The target was a bacterial DUF1428 domain-containing protein.

Target sequence: MSYIDGFVIAVPTANRQKFIEHAKAGDGVFMDLGATRVVECWGDDVKDGKVTDFRRAVQAMDDETVAFSWIEWPDRATRDAAYAIMAEWMNNPEKADPRMNPETNPMPFDGKRLIFGGFAPLVDLGGGVQDKEA

Starting antibody Fv, with its heavy (H:) and light (L:) chains each numbered sequentially: VH: EVQLVESGGGLVQPGGSLRLSCAASGFTFSDYDMNWVRQAPGKGLEWVGQIEIKHFGYTTHYAESVKGRFTISRDDSKNSLYLQMNSLKTEDTAVYYCARGYYGFEDALKYWGQGTTVTVSS VL: DIVMTQTPLSLSVTPGQPASISCKSSQSLVYFVFLVFLNWVLQKPGQSPQRLIYELRRRDSGVPDRFSGSGSGTDFTLKISRVEAEDVGVYYCMQDYDLITFGQGTKLEIK

All structures and binding outcomes here were computed, and none was confirmed by experiment.

The first variant, H:F56Y+L:L35G, was by the model's reckoning a far weaker binder than the starting design, which remained the baseline. H:F56 in CDR-H2 had rested against target Q59, and L:L35 in CDR-L1 against target M107 and G111. The variant could not be placed reliably on the target, so its contacts were unknown. Glycine removes a hydrophobic side chain and loosens the backbone, which may have unsettled CDR-L1, but the effects of the two mutations could not be separated.

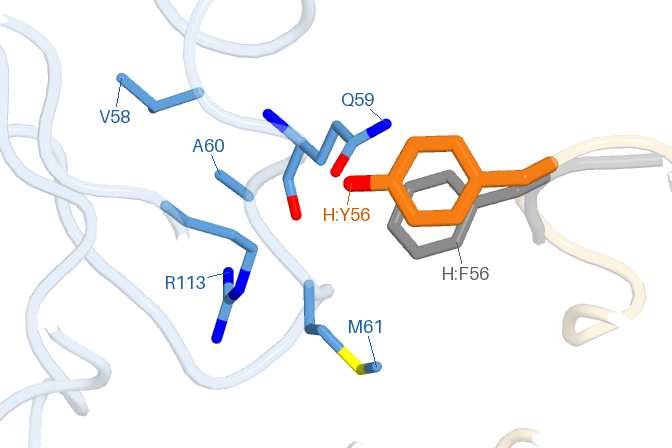
H:F56Y laid onto the earlier design's pose near target Q59, M61 and R113, with the old side chain gray, the new one orange and target residues blue. Each close-up shows one of several predicted models, with close polar atoms joined by dashes; the description keeps to bonds found in a majority of the models.

H:G104R+L:F34M+L:Y97H came out ahead of the baseline in predicted binding, and all three mutations were carried forward. In CDR-H3, H:G104 had only grazed target D110. Arginine lay against target M61 and D110 and formed salt bridges with D63 and E64, although it also approached the like-charged R113. L:M34 kept the phenylalanine's contacts with target W89, M90, M100 and P102 and added A96, while neither residue at L:97 engaged the target steadily. Nearby, H:H55 gained a hydrogen bond to the target Q59 backbone, H:F56 reached target R113, and H:I53 lost target M61. Placing a positive charge in an acidic patch seemed the likeliest benefit, though it was not tested alone.

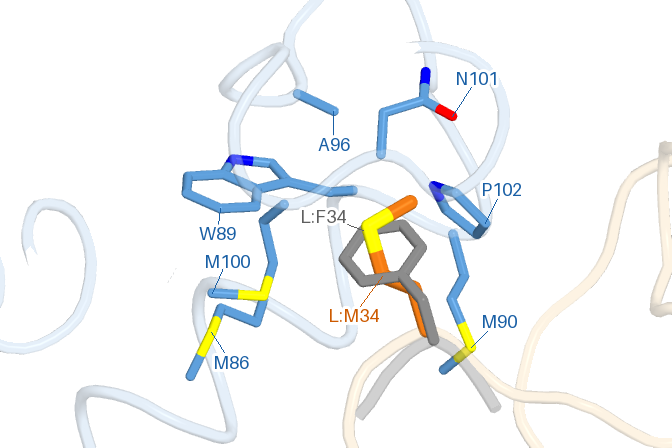
L:F34M among target W89, M90, A96, M100 and P102.

The model suggested that H:Y102R+H:R104P+H:F105G left affinity lower than before. H:R102 exchanged the tyrosine's hydrogen bond to target D110 for a salt bridge, but put a positive charge beside target K112. H:P104 touched only target M61, giving up the salt bridges to D63 and E64. H:G105 lost the ring's packing against target P12, P108 and F109. The new ion pair apparently could not repay these losses across CDR-H3.

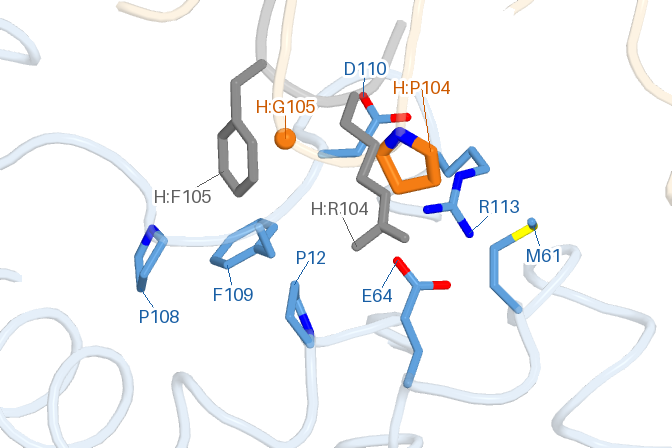
H:R104P+H:F105G beside target P12, M61, E64, P108 and F109.

Modeling suggested that, with H:H55I+L:F37Y, the binder lost affinity. H:I55 still met target M61 but no longer packed against Q59 or hydrogen-bonded to its backbone, and neighboring H:F56 lost target R113. L:Y37 stayed against target K112 and added a hydrogen bond to its backbone. The lost contacts pointed toward H:55, where an aliphatic side chain could not replace histidine's polar ring, although this pair alone could not establish that.

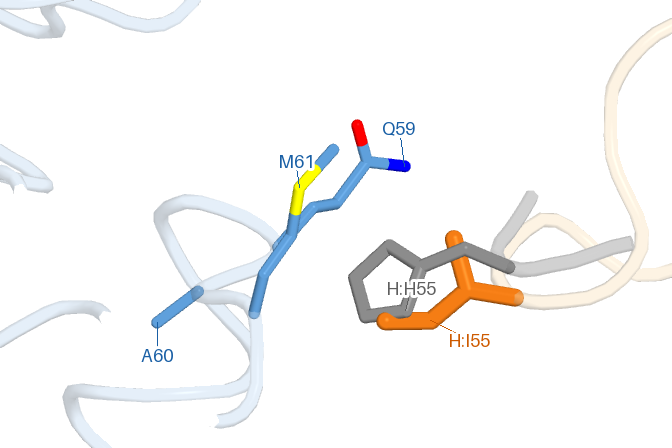
H:H55I next to target Q59, A60 and M61.

Relative to the baseline, L:M34L was predicted to bind about equally well. Leucine held on to target M90 and M100 while letting go of W89, A96 and P102. This suggested that hydrophobic contact with the target's methionines mattered more than reaching every edge of the patch. The baseline kept L:M34.

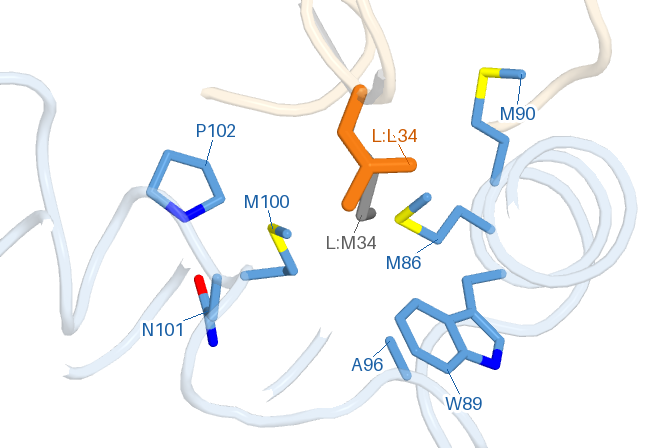
L:M34L with target W89, M90, A96, M100 and P102.

By the model's reckoning, the H:H55F variant was a weaker binder than the baseline. Phenylalanine preserved the packing against target Q59 and M61 but could not hydrogen-bond to the Q59 backbone. H:F56 again lost target R113, while H:R104 gained packing against target E64. Since both replacements at H:55 shared these losses, histidine's hydrogen bond probably helped to position CDR-H2.

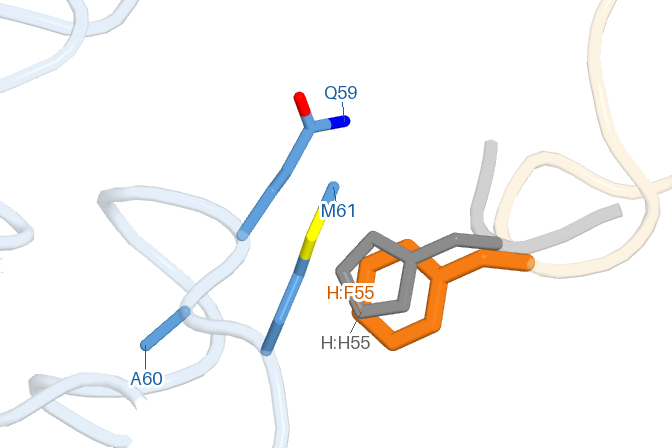
H:H55F beside target Q59, A60 and M61.

For L:Y31F+L:F37Y, the computed comparison with the baseline was roughly a tie, and neither mutation was kept. L:F31 lost the hydrogen bond to the target L114 backbone, but its ring still covered L114 and F116 and also met K112. L:Y37 lay against target K112, this time without a hydrogen bond, and L:L35 lost target G111. Unless the mutations offset each other, the hydroxyl at L:31 was dispensable.

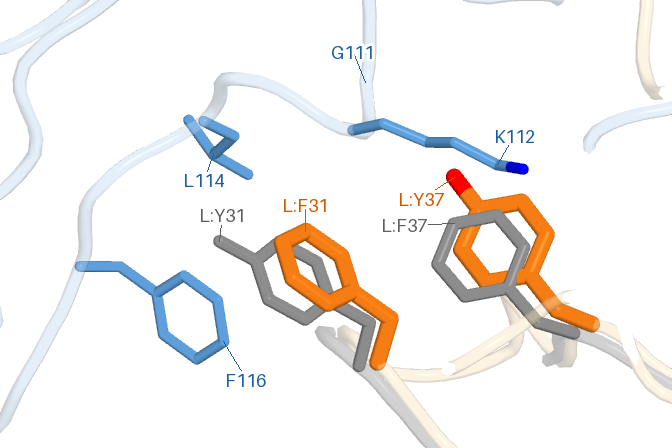
L:Y31F+L:F37Y near target G111, K112, L114 and F116.

The model suggested that H:F56L+H:F105Y+L:Y31L lowered affinity. H:L56 retained target Q59 but not R113. H:Y105 kept target P108 and F109, trading contact with P12 for a hydrogen bond to N15. L:L31 met target G111 and K112 in place of L114 and F116, and the backbone hydrogen bond disappeared. Either replacement of an aromatic ring by leucine could have been costly, but no single mutation could be blamed.

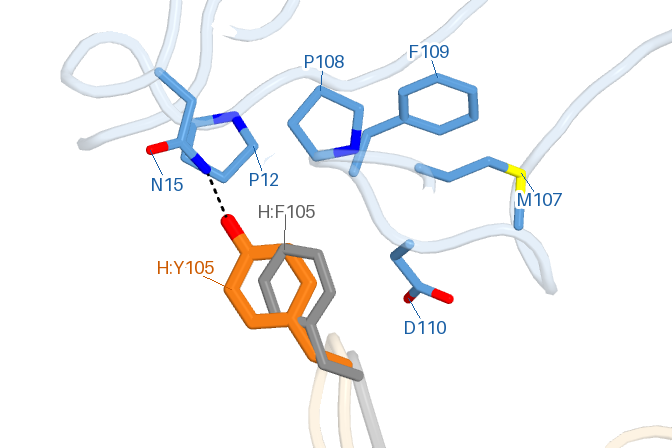
H:F105Y among target P12, N15, P108 and F109.

Modeling suggested that, upon L:Y31N, the binder lost a great deal of affinity. Asparagine hydrogen-bonded to the target G111 backbone but abandoned L114 and F116. Contacts shifted elsewhere too, including loss of the bond between H:H55 and target Q59. Read alongside the phenylalanine and leucine variants, this implied that L:31 needed an aromatic ring to cover that hydrophobic surface, and that a different hydrogen bond was no substitute.

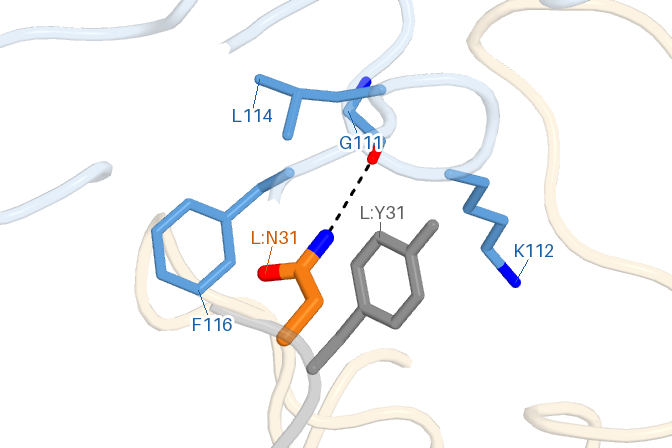
L:Y31N with target G111, K112, L114 and F116.

Relative to the baseline, L:R57E was expected to bind much the same, and it was not adopted. The CDR-L2 arginine had hydrogen-bonded to the target M90 backbone and leaned on P93, whereas glutamate merely brushed P102. Tolerance of a charge reversal suggested that the arginine had contributed little on balance.

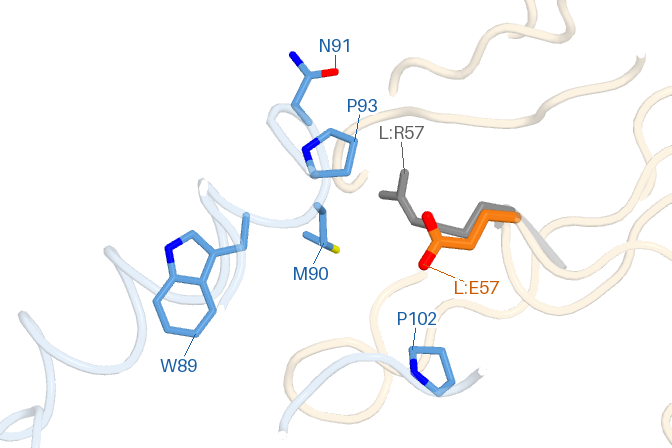
L:R57E near target M90, P93 and P102.

By the model's reckoning, H:R104P+L:F32G+L:F37Y was a far weaker binder than the baseline. No dependable binding arrangement emerged, leaving only the old contacts to interpret. H:R104 had paired with target D63 and E64, L:F32 had nestled among target F7, Y83, L114 and F116, and L:F37 had met target K112. L:F37Y had been tolerated in another pairing, so losing the salt bridges and the L:32 ring was the more plausible cause, perhaps compounded by altered loop shapes.

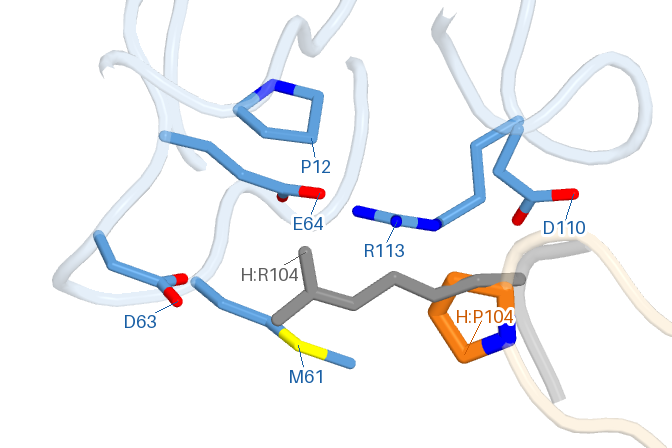
H:R104P beside target M61, D63, E64 and D110.

H:F105L+L:V33I fell behind the baseline in predicted binding. H:L105 kept target P108 and F109 but lost P12. L:I33 added target F30 to the valine's contacts with Y83, M86 and M100, and H:F56 gained target M61. The contacts did not clearly explain the decline. A flat ring may have suited H:105 better, or isoleucine may have crowded its site.

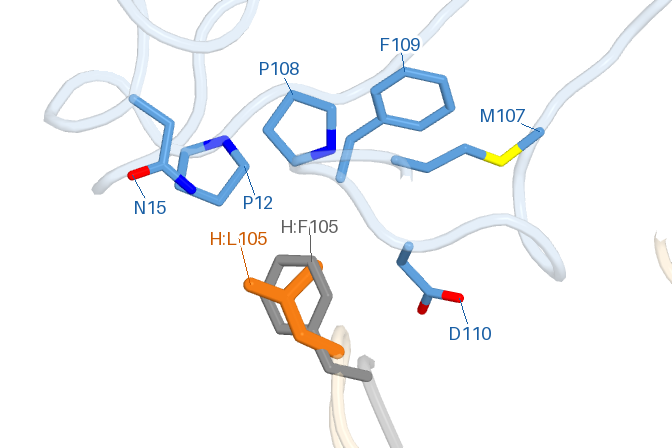
H:F105L with target P12, P108 and F109.

The model suggested that L:F32Y left affinity higher than before, and this variant became the baseline. Tyrosine preserved the ring's contacts with target F7, Y83, L114 and F116 and added a hydrogen bond to Y83. As the only mutation, it earned the credit, probably because its hydroxyl found a partner without sacrificing hydrophobic packing.

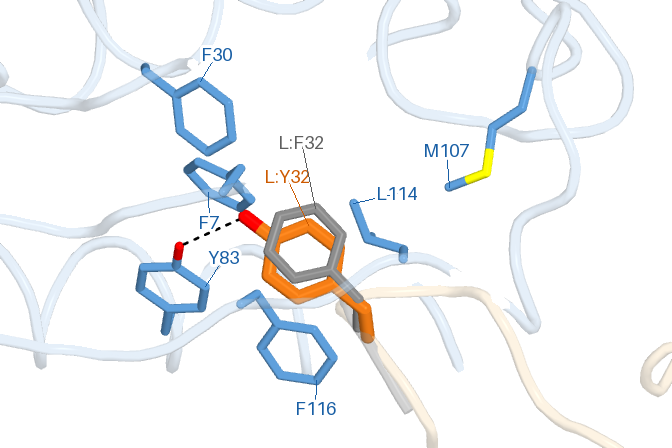
L:F32Y among target F7, Y83, L114 and F116.

Modeling suggested that, with H:F105Y+L:R57L, the binder gained affinity, and both mutations entered the baseline. H:Y105 again hydrogen-bonded to target N15 while covering P108 and F109. It released target P12, which H:R104 picked up along with packing against E64. L:L57 gave up the hydrogen bond to target M90 but lay against P93 and P102, whose nonpolar rings suit leucine. Elsewhere, H:F56 gained target M61, while L:V30 and L:V33 lost target M90 and M100, respectively. Either mutation could have supplied the gain, and the earlier setback involving H:F105Y showed why a mutation should not be judged from one combination.

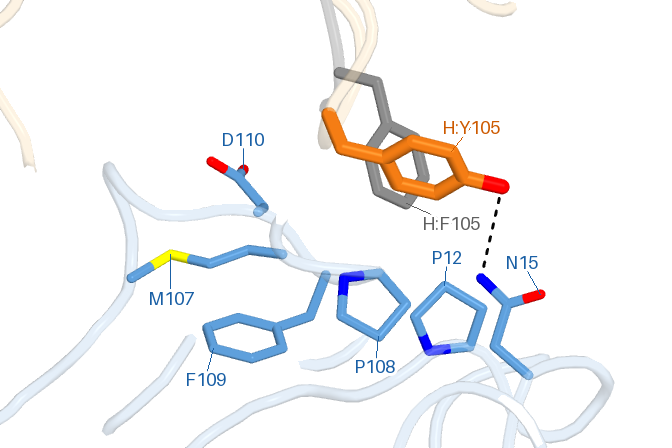
H:F105Y beside target P12, N15, P108 and F109.

Relative to the baseline, L:M34N was predicted to bind far worse. Methionine had contacted target M90, M100 and P102. Asparagine packed only against M90, although it hydrogen-bonded to the M100 backbone. In the framework, L:S70 lost target N91 and L:G71 lost its backbone hydrogen bond with target M90, while H:R104 lost its packing against target E64. Since leucine had been tolerated, the likely problem was a polar amide in a hydrophobic patch.

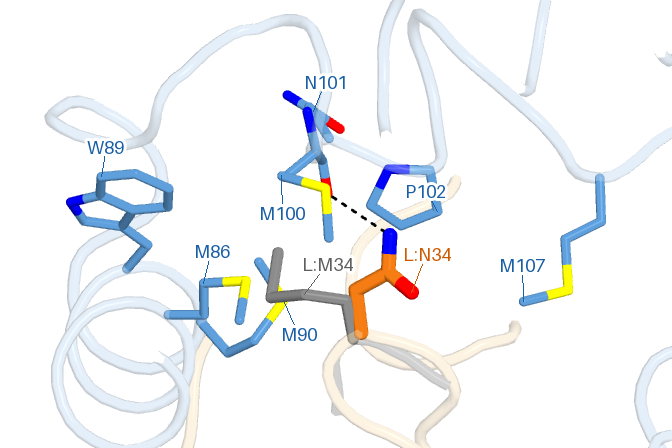
L:M34N among target M90, M100 and P102.

The best design overall combined H:G104R+H:F105Y+L:F32Y+L:F34M+L:R57L+L:Y97H. It was predicted to bind far better than the starting design, with a confidently modeled interface.

Final sequence: VH: EVQLVESGGGLVQPGGSLRLSCAASGFTFSDYDMNWVRQAPGKGLEWVGQIEIKHFGYTTHYAESVKGRFTISRDDSKNSLYLQMNSLKTEDTAVYYCARGYYRYEDALKYWGQGTTVTVSS VL: DIVMTQTPLSLSVTPGQPASISCKSSQSLVYYVMLVFLNWVLQKPGQSPQRLIYELLRRDSGVPDRFSGSGSGTDFTLKISRVEAEDVGVYYCMQDHDLITFGQGTKLEIK

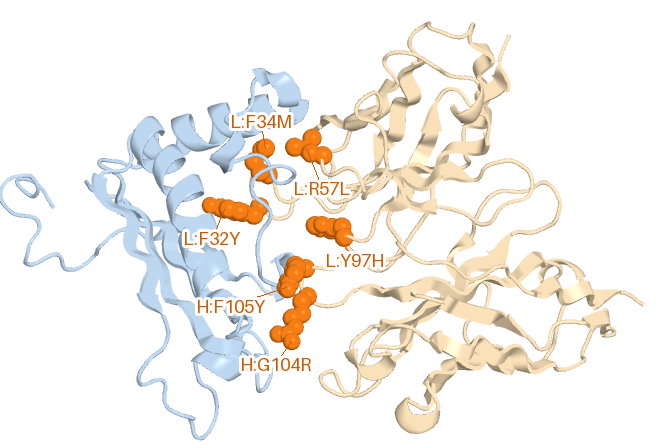
The whole final complex, with the target pale blue, the binder pale orange and side chains that differ from the start as orange spheres.

Against this target, the predictions favored a largely hydrophobic CDR-L1. It worked best with an aromatic ring at L:31 over target L114 and F116, tyrosine at L:32 bonded to target Y83, and methionine or leucine at L:34 against target M90 and M100. In CDR-H2, they favored histidine at H:55 with its hydrogen bond to the target Q59 backbone. With support only from combined mutations, they also favored arginine at H:104 facing target D63 and E64, tyrosine at H:105 by target N15, P108 and F109, and leucine at the fairly tolerant L:57. The changes to avoid, by these predictions, were small polar residues at L:31 or L:34, nonpolar replacements at H:55 and, less certainly, glycine or proline in place of the contact-making side chains of CDR-L1 and CDR-H3.